Researcher: The target is a DUF2283 domain-containing protein from Methanobrevibacter: MKDNSAVDYKYDSSADVLAVKVKRDFSYHETIEMDEGILLDFDVNNVPISLEVLDASKRFNVPKYSLHNLFSFNMNVCVNDDCIKIDVTIGVSIHNKQKDSVLSSLINNYANIPNMETELVTA

The starting nanobody, numbered sequentially along the chain, is: EVQLVESGGGLVQPGRSLTLSCAASGFTLSNYFSGWYRQAPGKQRELVAAIALREISYADSVKGRFTISRDNAKNSIYLQMNSLRPEDTALYYCAALRLWRWDLSYWGQGTQVTVSS

Predicted complex (target, then binder):
Amino acid sequence: MKDNSAVDYKYDSSADVLAVKVKRDFSYHETIEMDEGILLDFDVNNVPISLEVLDASKRFNVPKYSLHNLFSFNMNVCVNDDCIKIDVTIGVSIHNKQKDSVLSSLINNYANIPNMETELVTA
Amino acid sequence: EVQLVESGGGLVQPGRSLTLSCAASGFTLSNYFSGWYRQAPGKQRELVAAIALREISYADSVKGRFTISRDNAKNSIYLQMNSLRPEDTALYYCAALRLWRWDLSYWGQGTQVTVSS
């Protein structure tokens, strides 16, 4: 199991874009176009380093205001010979109640990323 | 291999219309926050219109006059510019942008729009 990576996030409400990036330094290598409007970046060692989600409020089915202050972010990335899969869970506050919201994407491993499994989390 | 190619610029009289086109290759444009920026001589580049999957935004100065659209089948975006004013004179750029990875954003070469009598 690879080490978990700590992340920071940013949300642009006018563009409705949620962006997440590991806190550590990295050397960018490649962007994988996951499902529509979801971009996953890998470093030169084929380790995931950032995620960008368009239409984030609609994809997570939460109001835009809730995306400014996430309680938690967790993304599991799993790569095998055939597929790249991500499972994203965010914790938000809606009307003073906590809610988890989930987004998943699964695509063919067209870029032949080496097999791996890792987790990106907020502190 | 990655390219954004703008077309449709030109010289027009005030009050007339132009349509700008931008075709992308080497990546899928609809997966990016994409749109049109413009830069007049001696000024900073500014957003004109942008489209994410379903969110569209416009600069206040062009609302009601400009319309952005996207054709996923042609991997292209368009800017319909109506009621053109001399103040719209600028080099217009197509872009596919990243929020935190600005350095991974893609830009076209630009197409000149000149609005003059």

Modeller: All the structures and outcomes here are computed predictions about the interface, not measurements.

Researcher: Rate the binder mutation Glu55→Trp in CDR2: does it help, hurt or stay neutral?

Modeller: It is predicted to be neutral, so the starting design stays. Glu55 forms salt bridges with target Lys58 and Lys64, but also lies near the target's negative Asp16 and Asp55. With tryptophan the binder docks differently, touching target Glu36, Gly37, Leu39 and Leu54 and hydrogen bonding to the Met34 backbone. These contacts may offset the lost bridges.

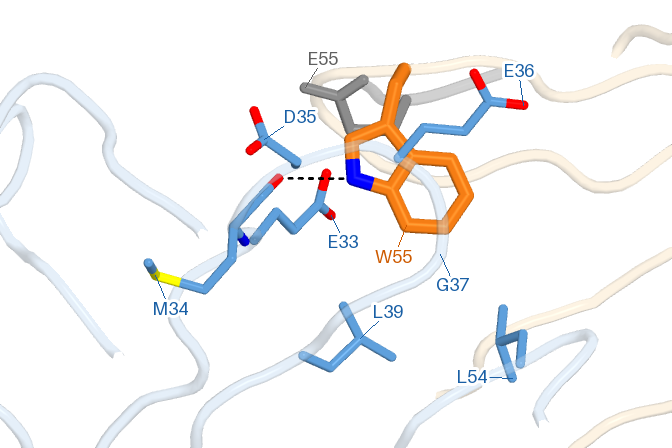
Glu55→Trp near target Met34, Glu36 and Leu39, with the old binder laid onto the new pose (old side chain gray, new orange, target residues blue). Dashes in these pictures mark polar contacts in a single prediction; the text follows the consensus of the predictions, so the two can differ.

Researcher: Is Arg101→Phe in CDR3 harmful or helpful?

Modeller: Helpful, by prediction, and it carries forward. Arginine rests against target Phe26, while phenylalanine also reaches Lys21 and Ser50. The benefit could come from broader packing or from removing a positive charge near that lysine.

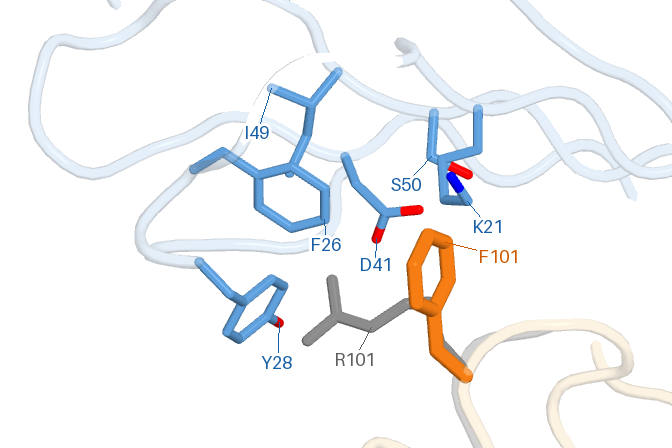
Arg101→Phe beside target Lys21, Phe26 and Ser50.

Researcher: Would Glu55→Phe be a gain or a loss for binding?

Modeller: A large predicted loss. Glutamate's salt bridges to target Lys58 and Lys64 disappear, and the ring meets target Glu33 and Glu36 in another pose. Unlike tryptophan's contacts, these apparently fail to compensate.

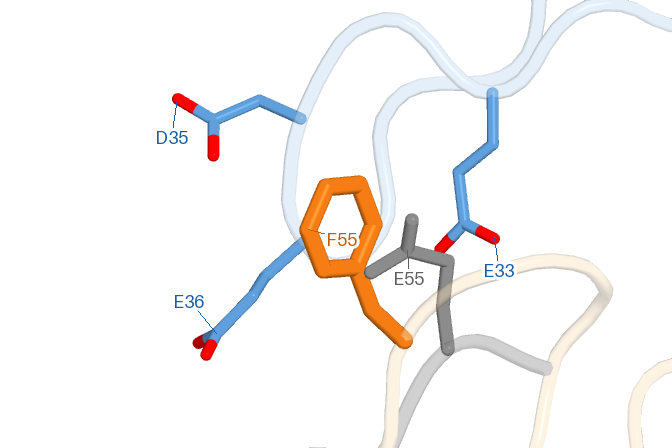
Glu55→Phe near target Glu33 and Glu36, with the old binder laid onto the new pose.

Researcher: How does Leu104→Phe in CDR3 look?

Modeller: Poor; predicted binding deteriorates. Leucine lies against target Tyr28, whereas phenylalanine finds no consistent partner and the pose changes. The larger, flat ring may fit this spot badly.

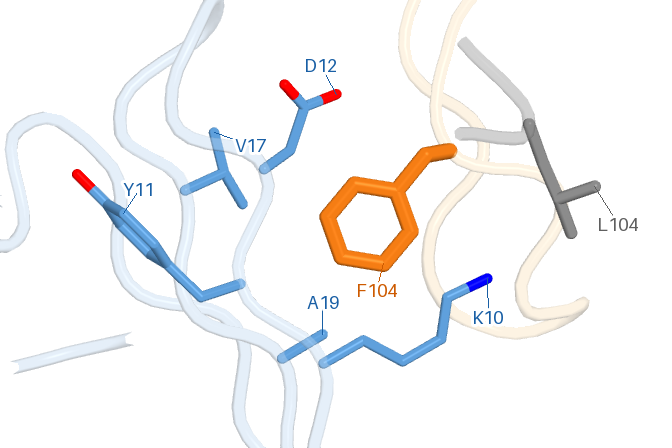
Leu104→Phe with target Lys10, Tyr11 and Asp12, the old binder laid onto the new pose.

Researcher: Gain, loss or no change from Leu104→Asp?

Modeller: A computed loss, so leucine stays. Again the binder shifts, and this position loses target Tyr28 without a stable replacement. A short, charged side chain is probably a poor substitute for leucine's nonpolar surface.

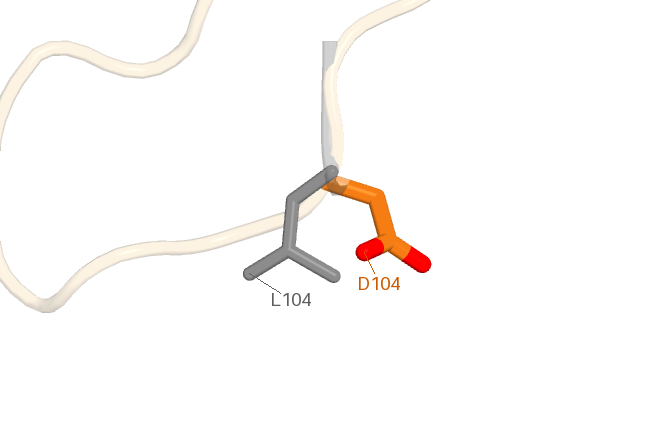
Leu104→Asp, with the old binder laid onto the new pose and no target residue close enough to draw.

Researcher: Does Phe33→Val in CDR1 help, hurt or do neither?

Modeller: It helps in the predictions, making this candidate the best design so far. Phenylalanine presses against target Ala15, while valine only grazes Ala15, Val17 and Leu54. Elsewhere, binder Arg54 gains contact with target Lys58, binder Arg98 settles against target Glu52, and binder Glu55 is no longer near target Asp55. Those adjustments may matter more than valine's own contacts.

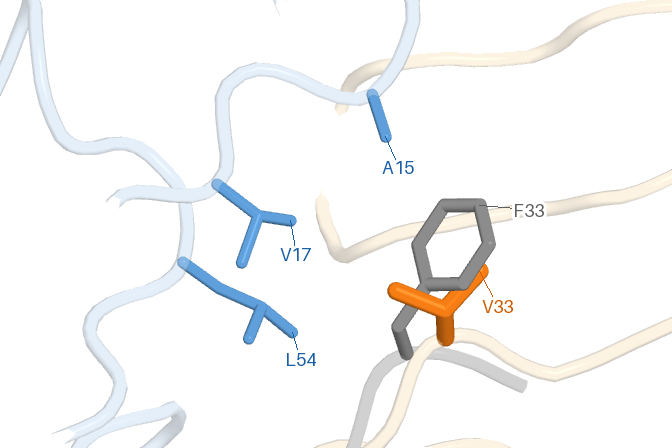
Phe33→Val beside target Ala15, Val17 and Leu54.

Researcher: Is Leu53→Gly in CDR2 harmful or helpful?

Modeller: Helpful, as modelled, and it joins Val33 and Phe101. Leucine contacts target Glu36, Leu54 and Asp55; glycine just brushes the last two. However, binder Arg54 gains a backbone hydrogen bond with target Asp55, and binder Arg98 gains a hydrogen bond to target Thr31 while giving up its packing against Glu52. Removing the side chain may let the loop sit more favorably.

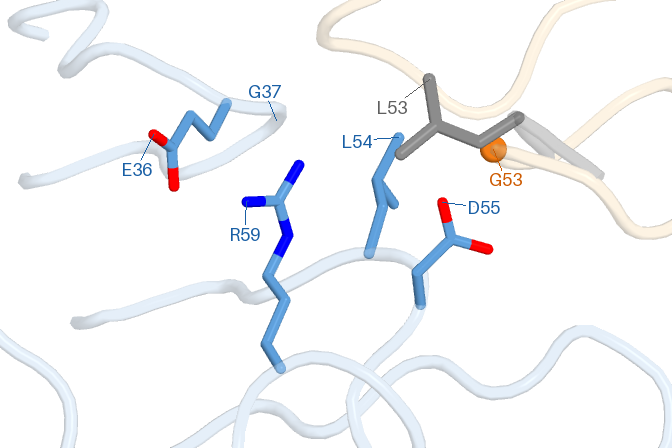
Leu53→Gly beside target Glu36, Leu54 and Asp55.

Researcher: Would Arg54→Lys, next along that loop, be a gain or a loss?

Modeller: Neither is predicted, and arginine stays. Both residues lie against target Asp55 and make the backbone hydrogen bond. Lysine loses contact with target Lys58 but also avoids its like charge, so the effects may cancel.

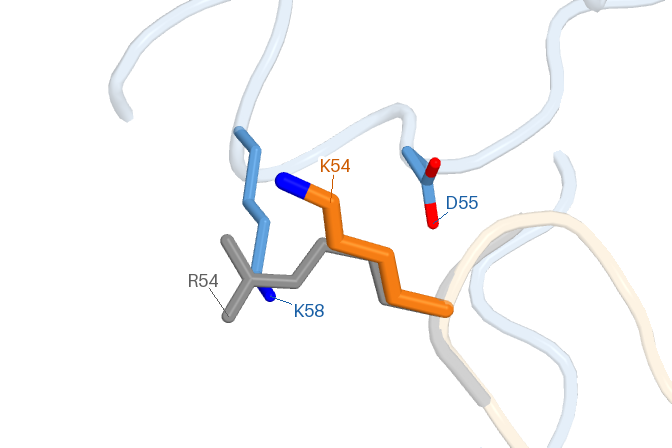
Arg54→Lys beside target Asp55 and Lys58.

Researcher: How does Glu55→Phe look with Val33 and Gly53 in place?

Modeller: Very poor; predicted binding falls sharply. Here glutamate touches target Ala15 and Asp16 and pairs with Lys64, a salt bridge that may outweigh repulsion from Asp16. The phenylalanine candidate cannot be placed reliably, so its contacts are unknown.

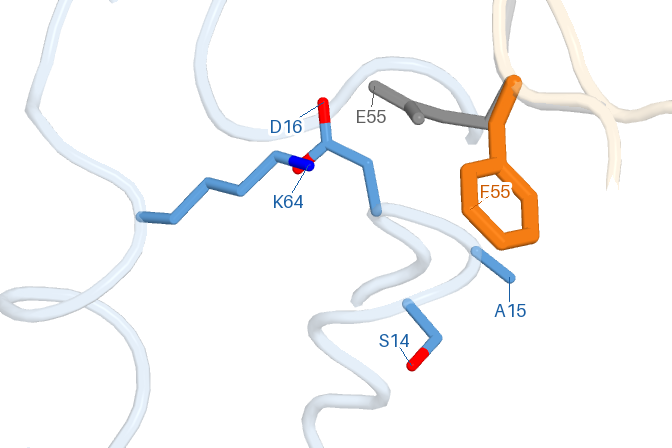
Glu55→Phe laid onto the earlier design's pose, near target Ala15, Asp16 and Lys64.

Researcher: Gain, loss or no change from Leu104→Glu?

Modeller: A predicted loss. Glutamate still reaches target Tyr28, and binder Arg98 regains packing against target Glu52, so lost contact doesn't explain it. Together with phenylalanine and aspartate, this suggests a preference for a medium-sized, nonpolar side chain.

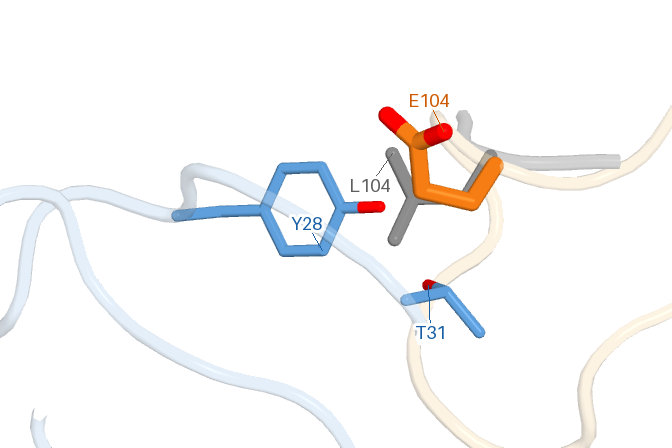
Leu104→Glu beside target Tyr28 and Thr31.

Researcher: Rate Glu55→Tyr: helps, hurts or neutral?

Modeller: It is expected to hurt badly. No trustworthy pose emerges to show what replaces glutamate's contacts with target Ala15, Asp16 and Lys64. Tyrosine's hydroxyl is polar but uncharged, so it cannot reproduce the salt bridge.

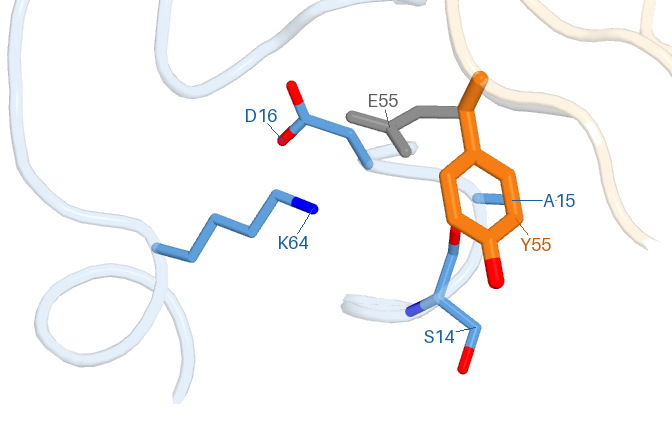
Glu55→Tyr laid onto the earlier design's pose, near target Ala15, Asp16 and Lys64.

Researcher: Is Thr28→Tyr in the binder's CDR1 harmful or helpful?

Modeller: Neither, the predictions suggest, so threonine stays. The backbone hydrogen bond with target Glu33 survives, but the side-chain one goes. New contacts from binder Ser30 to target Glu36 and binder Asn31 to target Glu33 may make up the difference.

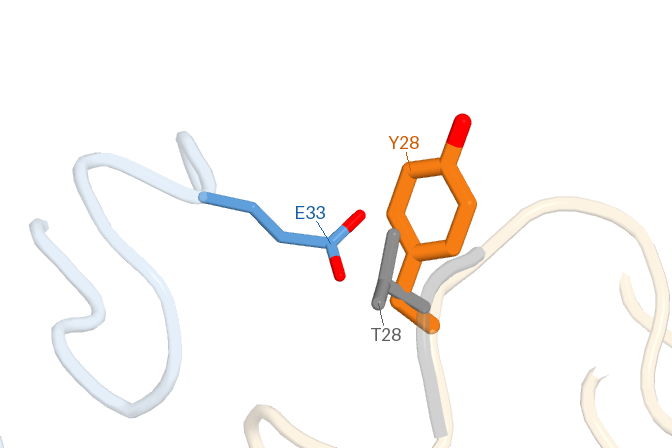
Thr28→Tyr beside target Glu33.

Researcher: Would Ala52→Tyr in CDR2 be a gain or a loss?

Modeller: A large computed loss. Either residue touches target Ala15, but with tyrosine, binder Glu55 loses its contacts with target Ala15 and Asp16. Although that also separates like charges, the bulky ring probably disturbs the loop's fit.

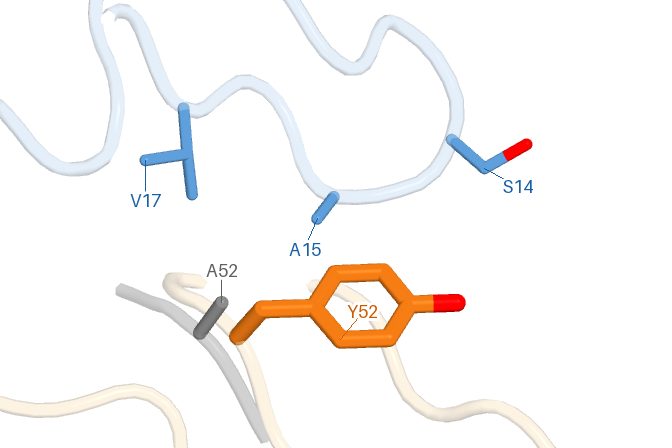
Ala52→Tyr beside target Ser14, Ala15 and Val17.

Researcher: How does Val33→Tyr look?

Modeller: Unremarkable, with predicted binding about the same, so valine stays. Valine now skims target Val17 and Leu54, while tyrosine leans on Ala15, as phenylalanine does in the starting design. Since this ring is tolerated, small size alone doesn't explain valine's advantage over phenylalanine, though Gly53 has since changed the setting.

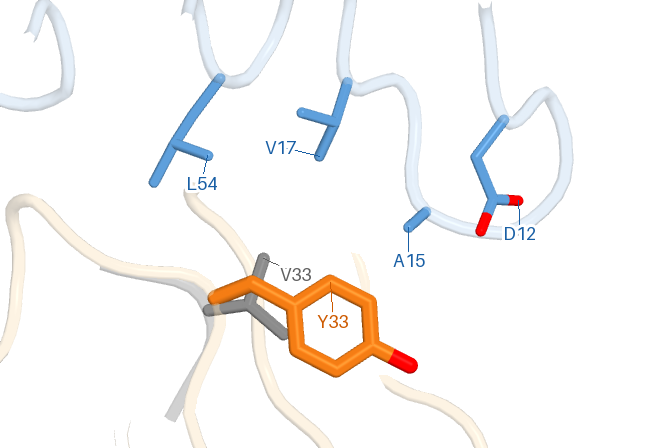
Val33→Tyr beside target Ala15, Val17 and Leu54.

Researcher: Gain, loss or no change from Phe101→Ser?

Modeller: Essentially no predicted change, and phenylalanine stays. Serine gives up the contacts with target Lys21, Phe26 and Ser50 and makes no lasting ones. Phenylalanine's earlier gain may therefore owe more to removing arginine than to adding a ring.

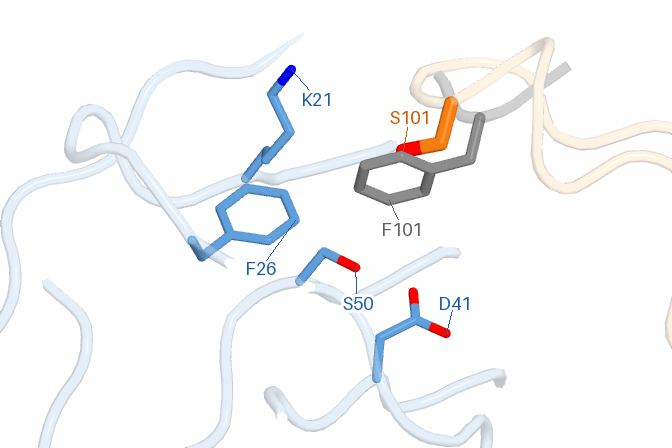
Phe101→Ser beside target Lys21, Phe26 and Ser50.

Researcher: Does Arg98→Asn in CDR3 help, hurt or do neither?

Modeller: It hurts severely in the predictions. Arginine forms salt bridges with target Asp41 and Glu52, hydrogen bonds to Thr31 and lies against Leu39. With asparagine, the binder has no dependable placement. A short, neutral side chain presumably cannot span these partners or complement their charges.

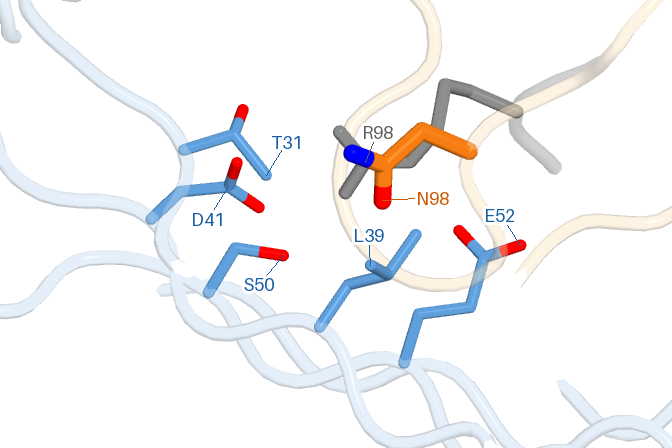
Arg98→Asn laid onto the earlier design's pose, near target Thr31, Leu39, Asp41 and Glu52.

Researcher: Which design is best overall?

Modeller: The one combining Phe33→Val, Leu53→Gly and Arg101→Phe, predicted to be far better than the start: EVQLVESGGGLVQPGRSLTLSCAASGFTLSNYVSGWYRQAPGKQRELVAAIAGREISYADSVKGRFTISRDNAKNSIYLQMNSLRPEDTALYYCAALRLWFWDLSYWGQGTQVTVSS

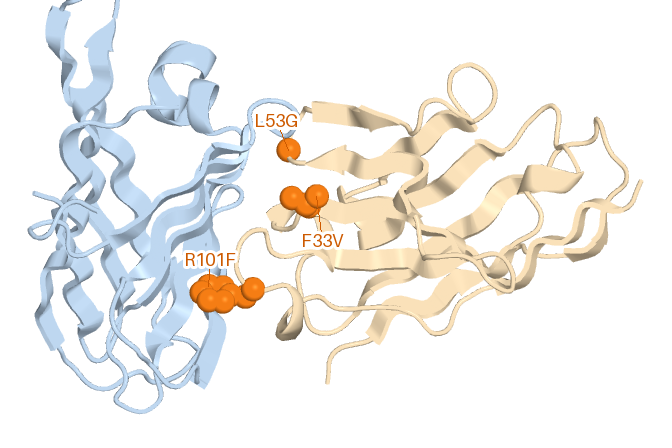
The whole final complex, with the target pale blue, the binder pale orange and side chains that differ from the start as orange spheres.

Researcher: What does this target want from a binder?

Modeller: The predictions favor matched charges: a long, positive binder Arg98 for target Asp41 and Glu52, and a negative binder Glu55 for target Lys64. They also favor aliphatic Leu104 against target Tyr28, and small residues at binder positions 52 and 53.

Binder Leu99 and Trp100 cover the target surface around Lys10 and Ala19, while binder Thr28, Asn31 and Tyr32 hydrogen bond to target Glu33. Of these, only Thr28 is varied, so the others' importance is inferred from contacts alone. There is some freedom in the binder: threonine or tyrosine at 28, valine or tyrosine at 33, arginine or lysine at 54, and phenylalanine or serine at 101.

The predictions argue against asparagine at 98, a bulky ring at 52, and acids or phenylalanine at 104. They also disfavor phenylalanine or tyrosine at 55, where tryptophan only breaks even, in the starting design and with a different pose.